# Antibody mutations against a T20D4.11-like domain

The target is a T20D4.11-like domain-containing protein from Caenorhabditis briggsae.

Target sequence: MRKINTTCTDFLKCATKFKCGRTRKDVEEINKAVTLCDFHAFHLSPGWLDCVEKLDTTCVREWDPFPDLEGTEEENTVKQKEACRNFFGKDNCMEKEMLDMCSLDLWEDIRKHYLATNKVIKACDFD

Starting Fv, with heavy (HC) and light (LC) chains each numbered sequentially: VH: QVQLKQSGPGLVQPGGSLSITCTVSGFSLTSYGVHWVRQSPGKGLEWLGVIYMYDTIKYNTPFTSRLSINKDNSKSQVFFKMNSLQSNDTAIYYCARSDYRYPHILEYWGQGTLVTVSA VL: DIQMTQSPVILSVSPGERVSFSCRASQSISNQLHWYQQRTNGSPRLLIKYATQSVSGIPSRFSGSGSGTDFTLSINSVESEDIADYYCQQSLQALLTFGAGTKLELK

Predicted structure:
Amino acid sequence: MRKINTTCTDFLKCATKFKCGRTRKDVEEINKAVTLCDFHAFHLSPGWLDCVEKLDTTCVREWDPFPDLEGTEEENTVKQKEACRNFFGKDNCMEKEMLDMCSLDLWEDIRKHYLATNKVIKACDFD
Amino acid sequence: QVQLKQSGPGLVQPGGSLSITCTVSGFSLTSYGVHWVRQSPGKGLEWLGVIYMYDTIKYNTPFTSRLSINKDNSKSQVFFKMNSLQSNDTAIYYCARSDYRYPHILEYWGQGTLVTVSA
Amino acid sequence: DIQMTQSPVILSVSPGERVSFSCRASQSISNQLHWYQQRTNGSPRLLIKYATQSVSGIPSRFSGSGSGTDFTLSINSVESEDIADYYCQQSLQALLTFGAGTKLELK
């Protein structure tokens, strides 16, 4: 995923044109790729970068909603459960800090991108 | 109607302390941050600090050691205290409420409190 | 710290004229620039947010433009009630800074 940044930029420019005439399943796969590319591009946006510059807290440094799962099955299950419990930081601290120090608009964008990415990779079940 | 009312003017001896209460109405301190700004002939408008709606507090760097901002949400009051005042701290001190969506835009201002540090 | 430089120090104009206030940032602040008016013995009043966005209750003769480092506040037809000091303020950094102001006076 990290090594597709340049490819992702080129893909996003063309993605709308490639949906025409395709099956529903093909369009779903394209939309998943668009969602992941949008997530990556969001973290390069001026809004994100300006906000993160204002945040220098334990909350933002420990925030890891999509952790690397490179351990045993038992270790990964524990790690994933903890990440889902703290999806927006311990005690929802990412929301609170971004509303206090960045903006409501940015928080809504962050929430949208992270929840959309979660649905694509199926990391957390929030029902 | 949104209002920020500040406690009256102050005369402070050099080395003394300043306390200002900003009493707000027409909004909740749980939904908006309140900033403090002072205005002097020598330095113009100078941002001092803020207490945000979720209680994060930030101070301008030169004031960190001598400034304290607190609030009481149930009383709709924000408290400003500054220690070790000198003559160059003579200024008009304002409290100001943030914009609804953007916490670093100062939408409504108090009437100001003139603070004089006598020689 | 981001320094905000306003020019000129004083603007003298006749009623009905168009006037422009300049604000320059020491580094790019994208659109995170806000304008305030302060009448004699009054508190600052928000006029323009995010360089160009209108504020409810502010006359439409006030407008803002610019991005990056160079910003302009304009009054398209000055009225006597516009006699005041005008300040810009950046919000890119949490350490907020203001310009020194421009005084508008009428001839």

None of these antibodies has been made or assayed, so all structures and binding effects are predictions.

## HC Y54H and Y102W

HC Y54 rests against target K96, L99 and D100, with a backbone hydrogen bond to D100. HC Y102 contacts target S103 and hydrogen-bonds to D105. Computed binding goes down sharply, and no reliable complex emerges. Histidine may cover too little surface, or tryptophan may fit poorly.

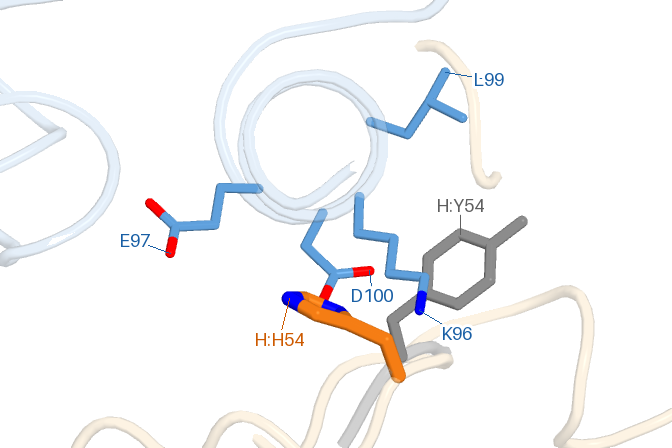
HC Y54H overlaid on the parent's pose near target K96, L99 and D100, with the old side chain gray, the new one orange and target residues blue. Here and below, any dashes link polar atoms that lie close in one sampled model; only those that persist from model to model count as bonds in the text.

## HC Y54I and Y100T

HC Y54 is replaced again, along with HC Y100, which leans on target L104. The pair is predicted to be very damaging, leaving the pose uncertain. Both mutations swap a broad ring for a short, branched side chain, plausibly costing hydrophobic contact.

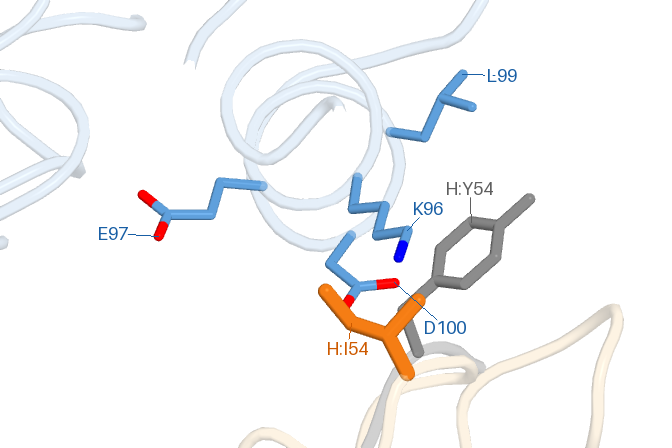
HC Y54I overlaid on the parent's pose beside target K96, L99 and D100.

## HC Y52F and M53R, LC Q32R

HC Y52 lies against target D100 and M101, HC M53 touches target L99, and LC Q32 hydrogen-bonds to target D50. Predicted binding is improved, and this mutant becomes the parent.

HC F52 keeps the same partners, so the hydroxyl looks dispensable. HC R53 only grazes target L99 and D100, while LC R32 forms a salt bridge with target D50. HC T56 also settles against target D100 and M101. Positive charge may suit these acidic patches, but no single mutation can be credited.

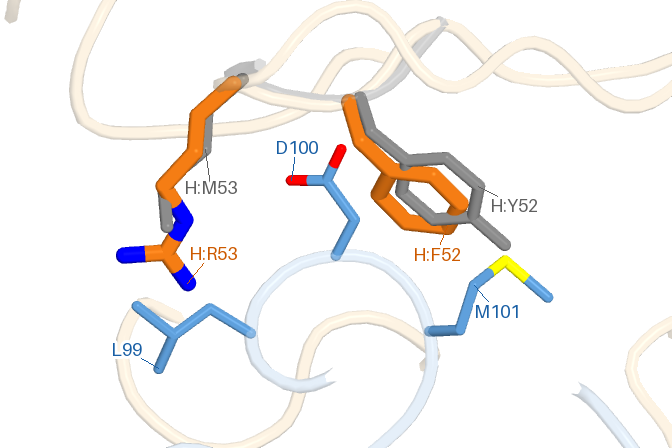
HC Y52F and M53R with target L99, D100 and M101.

## HC Y54W and R101F

Besides HC Y54, this mutant changes HC R101, which lies against target L104, hydrogen-bonds with it backbone to backbone, and forms salt bridges with target D105 and E108. The modelled interface deteriorates badly, with no dependable pose. Phenylalanine cannot pair with those acids, and tryptophan may be too bulky.

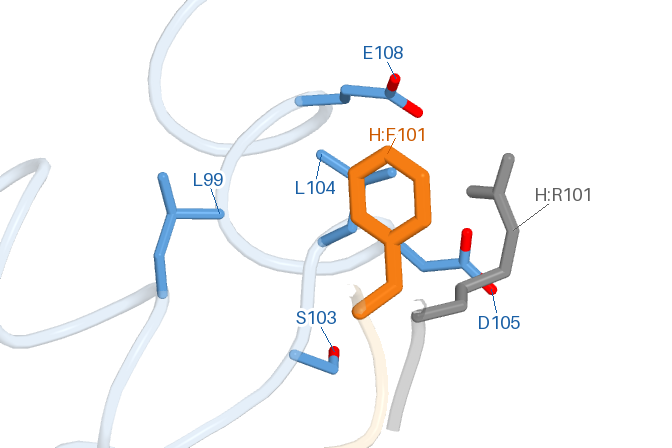
HC R101F overlaid on the parent's pose near target L104, D105 and E108.

## HC S98G and L106M, LC I29V

None of these residues touches the target consistently. The mutations are predicted to be tolerated, with no real gain, so the parent stays. Their replacements also stand clear of the target, which probably explains the small effect.

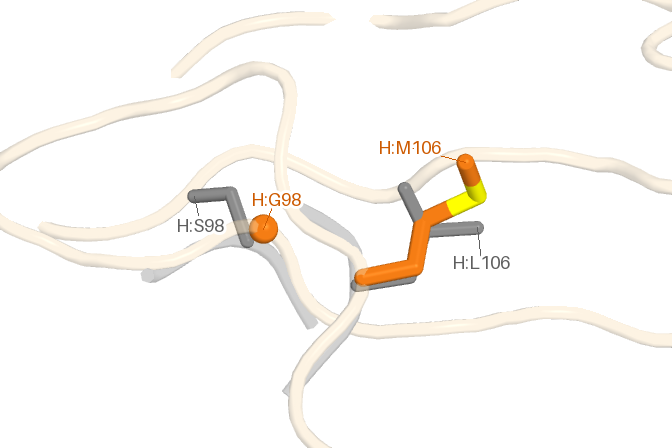
HC S98G and L106M, with no target residue near enough to draw.

## HC F52H and P103L

HC F52 contacts target D100 and M101, and HC P103 sits against target D100, C102 and S103. Predicted binding is greatly reduced, and the antibody cannot be placed reliably. Histidine is more polar than phenylalanine, and losing proline may loosen the CDR-H3 loop.

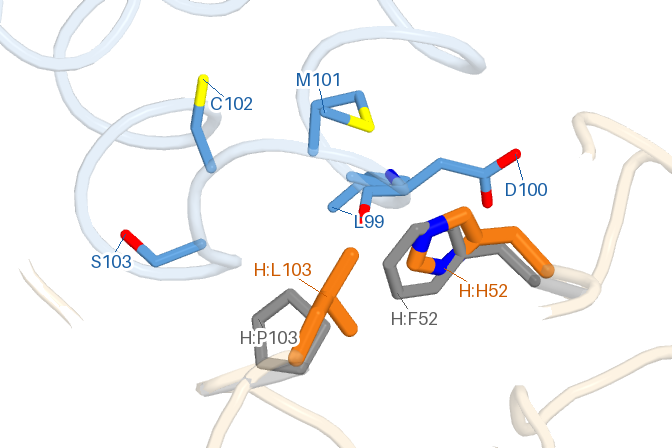
HC P103L and F52H overlaid on the parent's pose along target L99 to S103.

## HC F52L, Y100L and P103D

HC F52 and P103 change again, together with HC Y100, a partner of target L104. Computed binding goes down steeply, without a trustworthy pose. Two aromatic rings are gone, and the aspartate could be repelled by target D100, so several causes are possible.

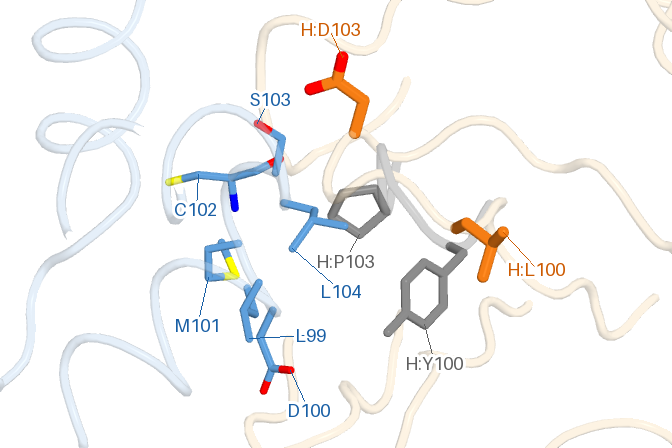
HC P103D and Y100L overlaid on the parent's pose along target L99 to L104.

## HC F52I, LC A94S

HC F52 meets target D100 and M101, while LC A94 only brushes target K54 and M101. The modelled interface deteriorates severely, and no clear pose remains. Alanine to serine is a small step at a marginal contact, making the lost ring the likelier cause.

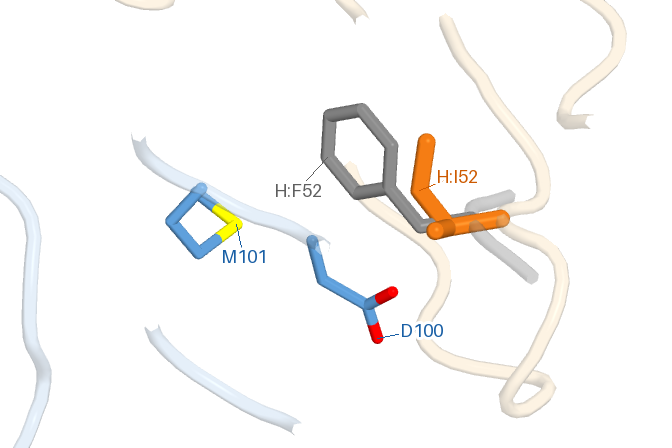
HC F52I next to target D100 and M101.

## LC A94Y and L95T

LC A94 sits at the edge of target K54 and M101, and LC L95 has no lasting target contact. Computed binding goes up, and both mutations are carried forward.

LC Y94 now lies against target K54, while LC T95 stays off the target. Nearby, HC P103 regains contact with target M101, as HC K58 and H104 each give up an interaction with it. A ring resting along lysine's hydrocarbon stem could explain the gain, though the tyrosine is not tested alone.

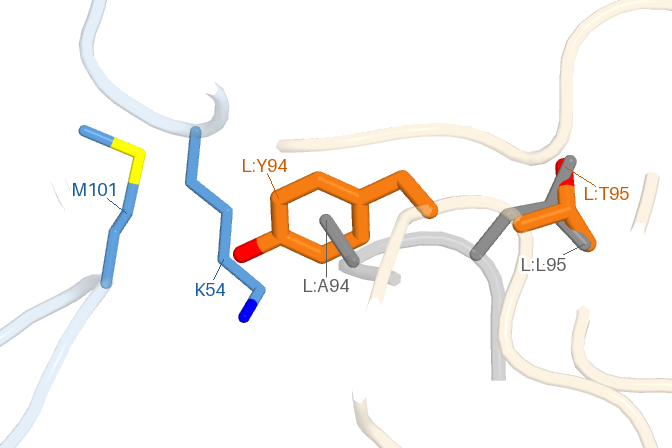
LC A94Y and L95T with target K54 and M101.

## HC S98G, LC I29V

Neither residue engages the target in the new parent. Predicted binding is essentially unchanged, and the pair is not kept. The smaller replacements make no steady contact either.

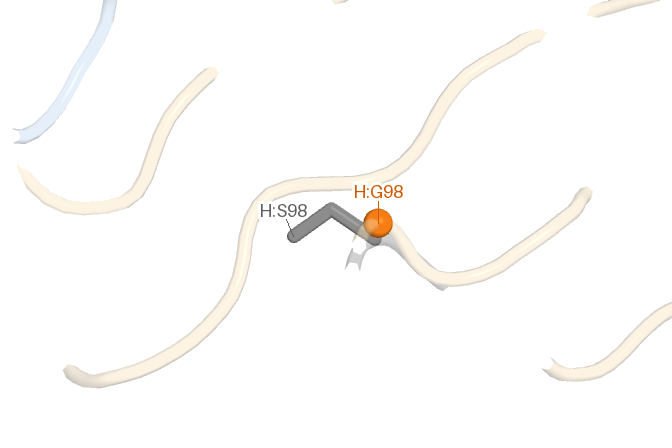
HC S98G, with no target residue within drawing range.

## HC R53E, LC L92Q

HC R53 lightly touches target L99 and D100. LC L92 rests on target D50, and its backbone hydrogen-bonds to target K54. This combination is predicted to be highly damaging and yields no credible pose. Glutamate puts negative charge near target D100, while glutamine removes a nonpolar surface, and either could be responsible.

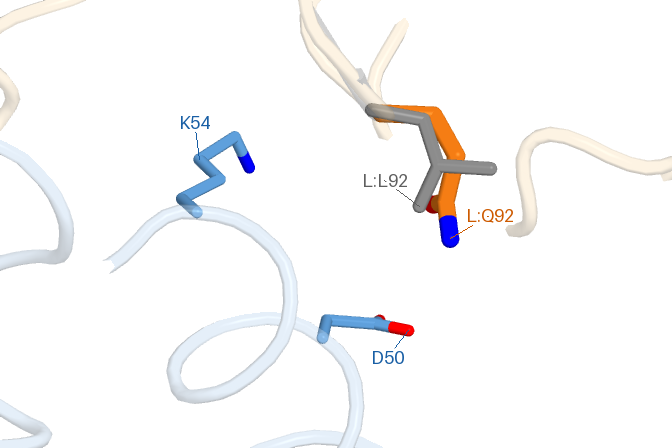
LC L92Q overlaid on the parent's pose beside target D50 and K54.

## HC S98G and L106M, LC I29V on the current parent

These three residues still lack steady target contacts. Once more, predicted binding is about the same, and the parent is retained. HC R53 picks up a hydrogen bond to the target L99 backbone and HC P103 slips off target M101, with no evident net benefit.

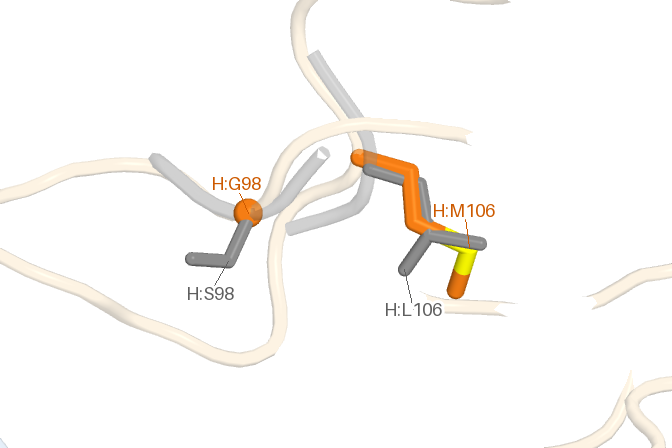
HC S98G and L106M, without any target residue close enough to show.

## HC H104Y, LC Y94D

HC H104 contacts target K54 and M101, and LC Y94 also touches target K54. The swap is predicted to be tolerated but no better, so it is dropped.

HC Y104 keeps both partners and hydrogen-bonds to the target M101 backbone, and HC K58 gains contacts with target K54 and M101. However, LC D94 hardly reaches target K54, and LC R32 loses its salt bridge. Gains and losses may cancel.

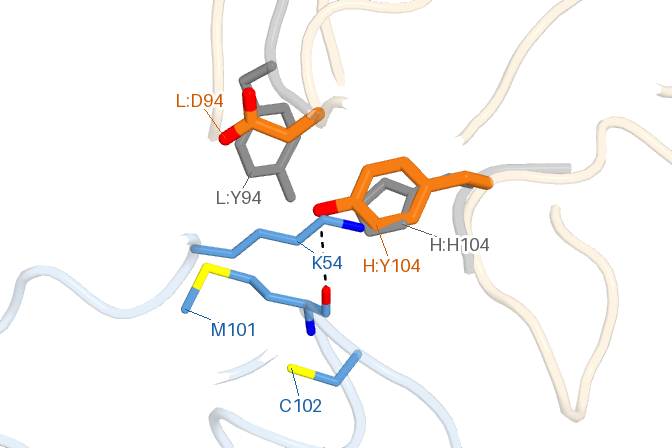
HC H104Y and LC Y94D around target K54, M101 and C102.

## HC Y54D and P103L

HC Y54 covers target K96, L99 and D100, and HC P103 touches target D100, M101 and C102. Predicted binding is strongly reduced, leaving the complex ill-defined. Aspartate replaces a ring with a charge that target D100 may repel, and the proline's rigidity is lost too.

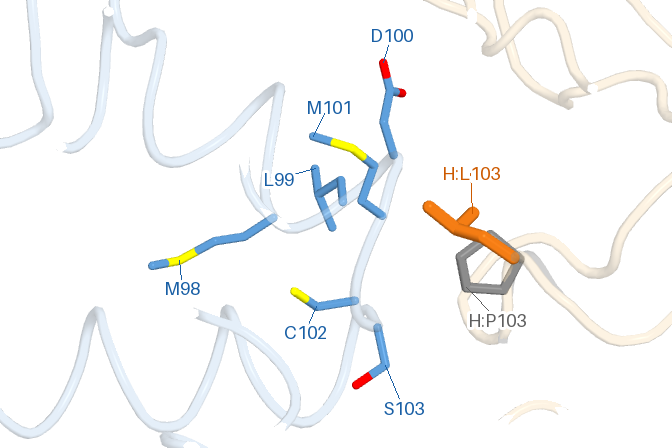
HC P103L overlaid on the parent's pose along target M98 to S103.

## HC F52D and P103L, LC R32N

HC F52 and P103 both touch target D100 and M101, and LC R32 pairs with target D50. Computed binding goes down a long way, with no convincing pose. The ring, the proline and the salt-bridging charge vanish together, so their effects cannot be separated.

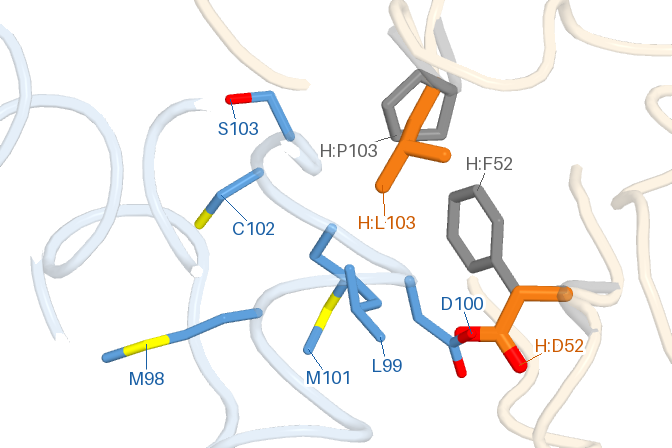
HC P103L and F52D overlaid on the parent's pose along target M98 to S103.

## HC S98G and Y102D

HC S98 makes no steady target contact, while HC Y102 lies against target S103 and D105 and hydrogen-bonds to the latter. The pair is predicted to be advantageous and is kept.

HC G98 stays off the target, and HC D102 only skims target C102 and S103. HC H104 regains a hydrogen bond to the target M101 backbone, while HC P103 loses contact with target D100, M101 and C102. Mutants carrying HC S98G were neutral before, which points to Y102D or the combination, but the contacts do not explain the gain.

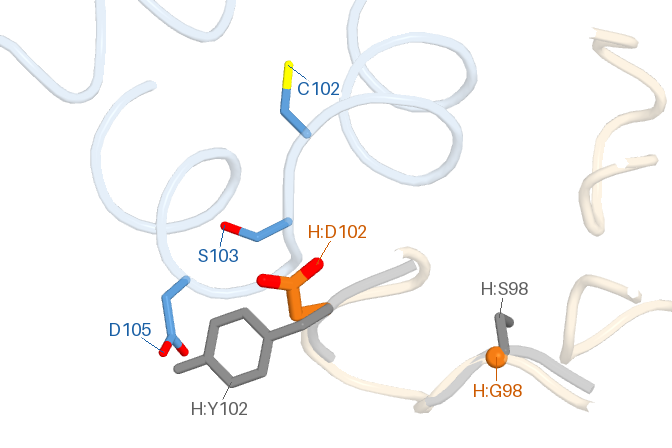
HC Y102D and S98G with target C102, S103 and D105.

## What the target wants from a binder

That last mutant is the best overall, with a confidently modelled interface and predicted binding far above the start. It carries HC Y52F, M53R, S98G and Y102D, plus LC Q32R, A94Y and L95T.

Final sequence: VH: QVQLKQSGPGLVQPGGSLSITCTVSGFSLTSYGVHWVRQSPGKGLEWLGVIFRYDTIKYNTPFTSRLSINKDNSKSQVFFKMNSLQSNDTAIYYCARGDYRDPHILEYWGQGTLVTVSA VL: DIQMTQSPVILSVSPGERVSFSCRASQSISNRLHWYQQRTNGSPRLLIKYATQSVSGIPSRFSGSGSGTDFTLSINSVESEDIADYYCQQSLQYTLTFGAGTKLELK

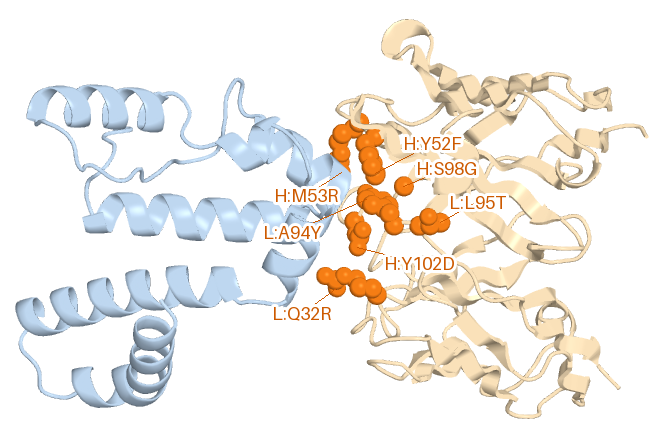
The whole final complex, with the target pale blue, the antibody pale orange and the mutated side chains as orange spheres.

The predictions favor aromatic cover for target K96 and L99 to M101, from phenylalanine or tyrosine at HC 52 and tyrosine at HC 54. Beside them, HC T56 supplies a small hydrogen-bonding partner for target D100. HC Y100 provides a ring against target L104, and HC R101 a positive charge for target D105. Histidine or tyrosine at HC 104 suits target K54 and M101.

On the LC, the models favor leucine at 92 against target D50 and K54, and tyrosine at 94 against target K54. LC R32 can pair with target D50, although that bridge is not among the final model's main contacts.

The predictions argue against other substitutions at HC 52 and 54, against replacing HC Y100, R101, P103 or LC L92, and against acidic side chains near target D100. Each of those setbacks involves several mutations, so the blame on any one is inferred. Charge alone is an incomplete guide, since the best design has aspartate at HC 102, where tyrosine once contacted the acidic target D105.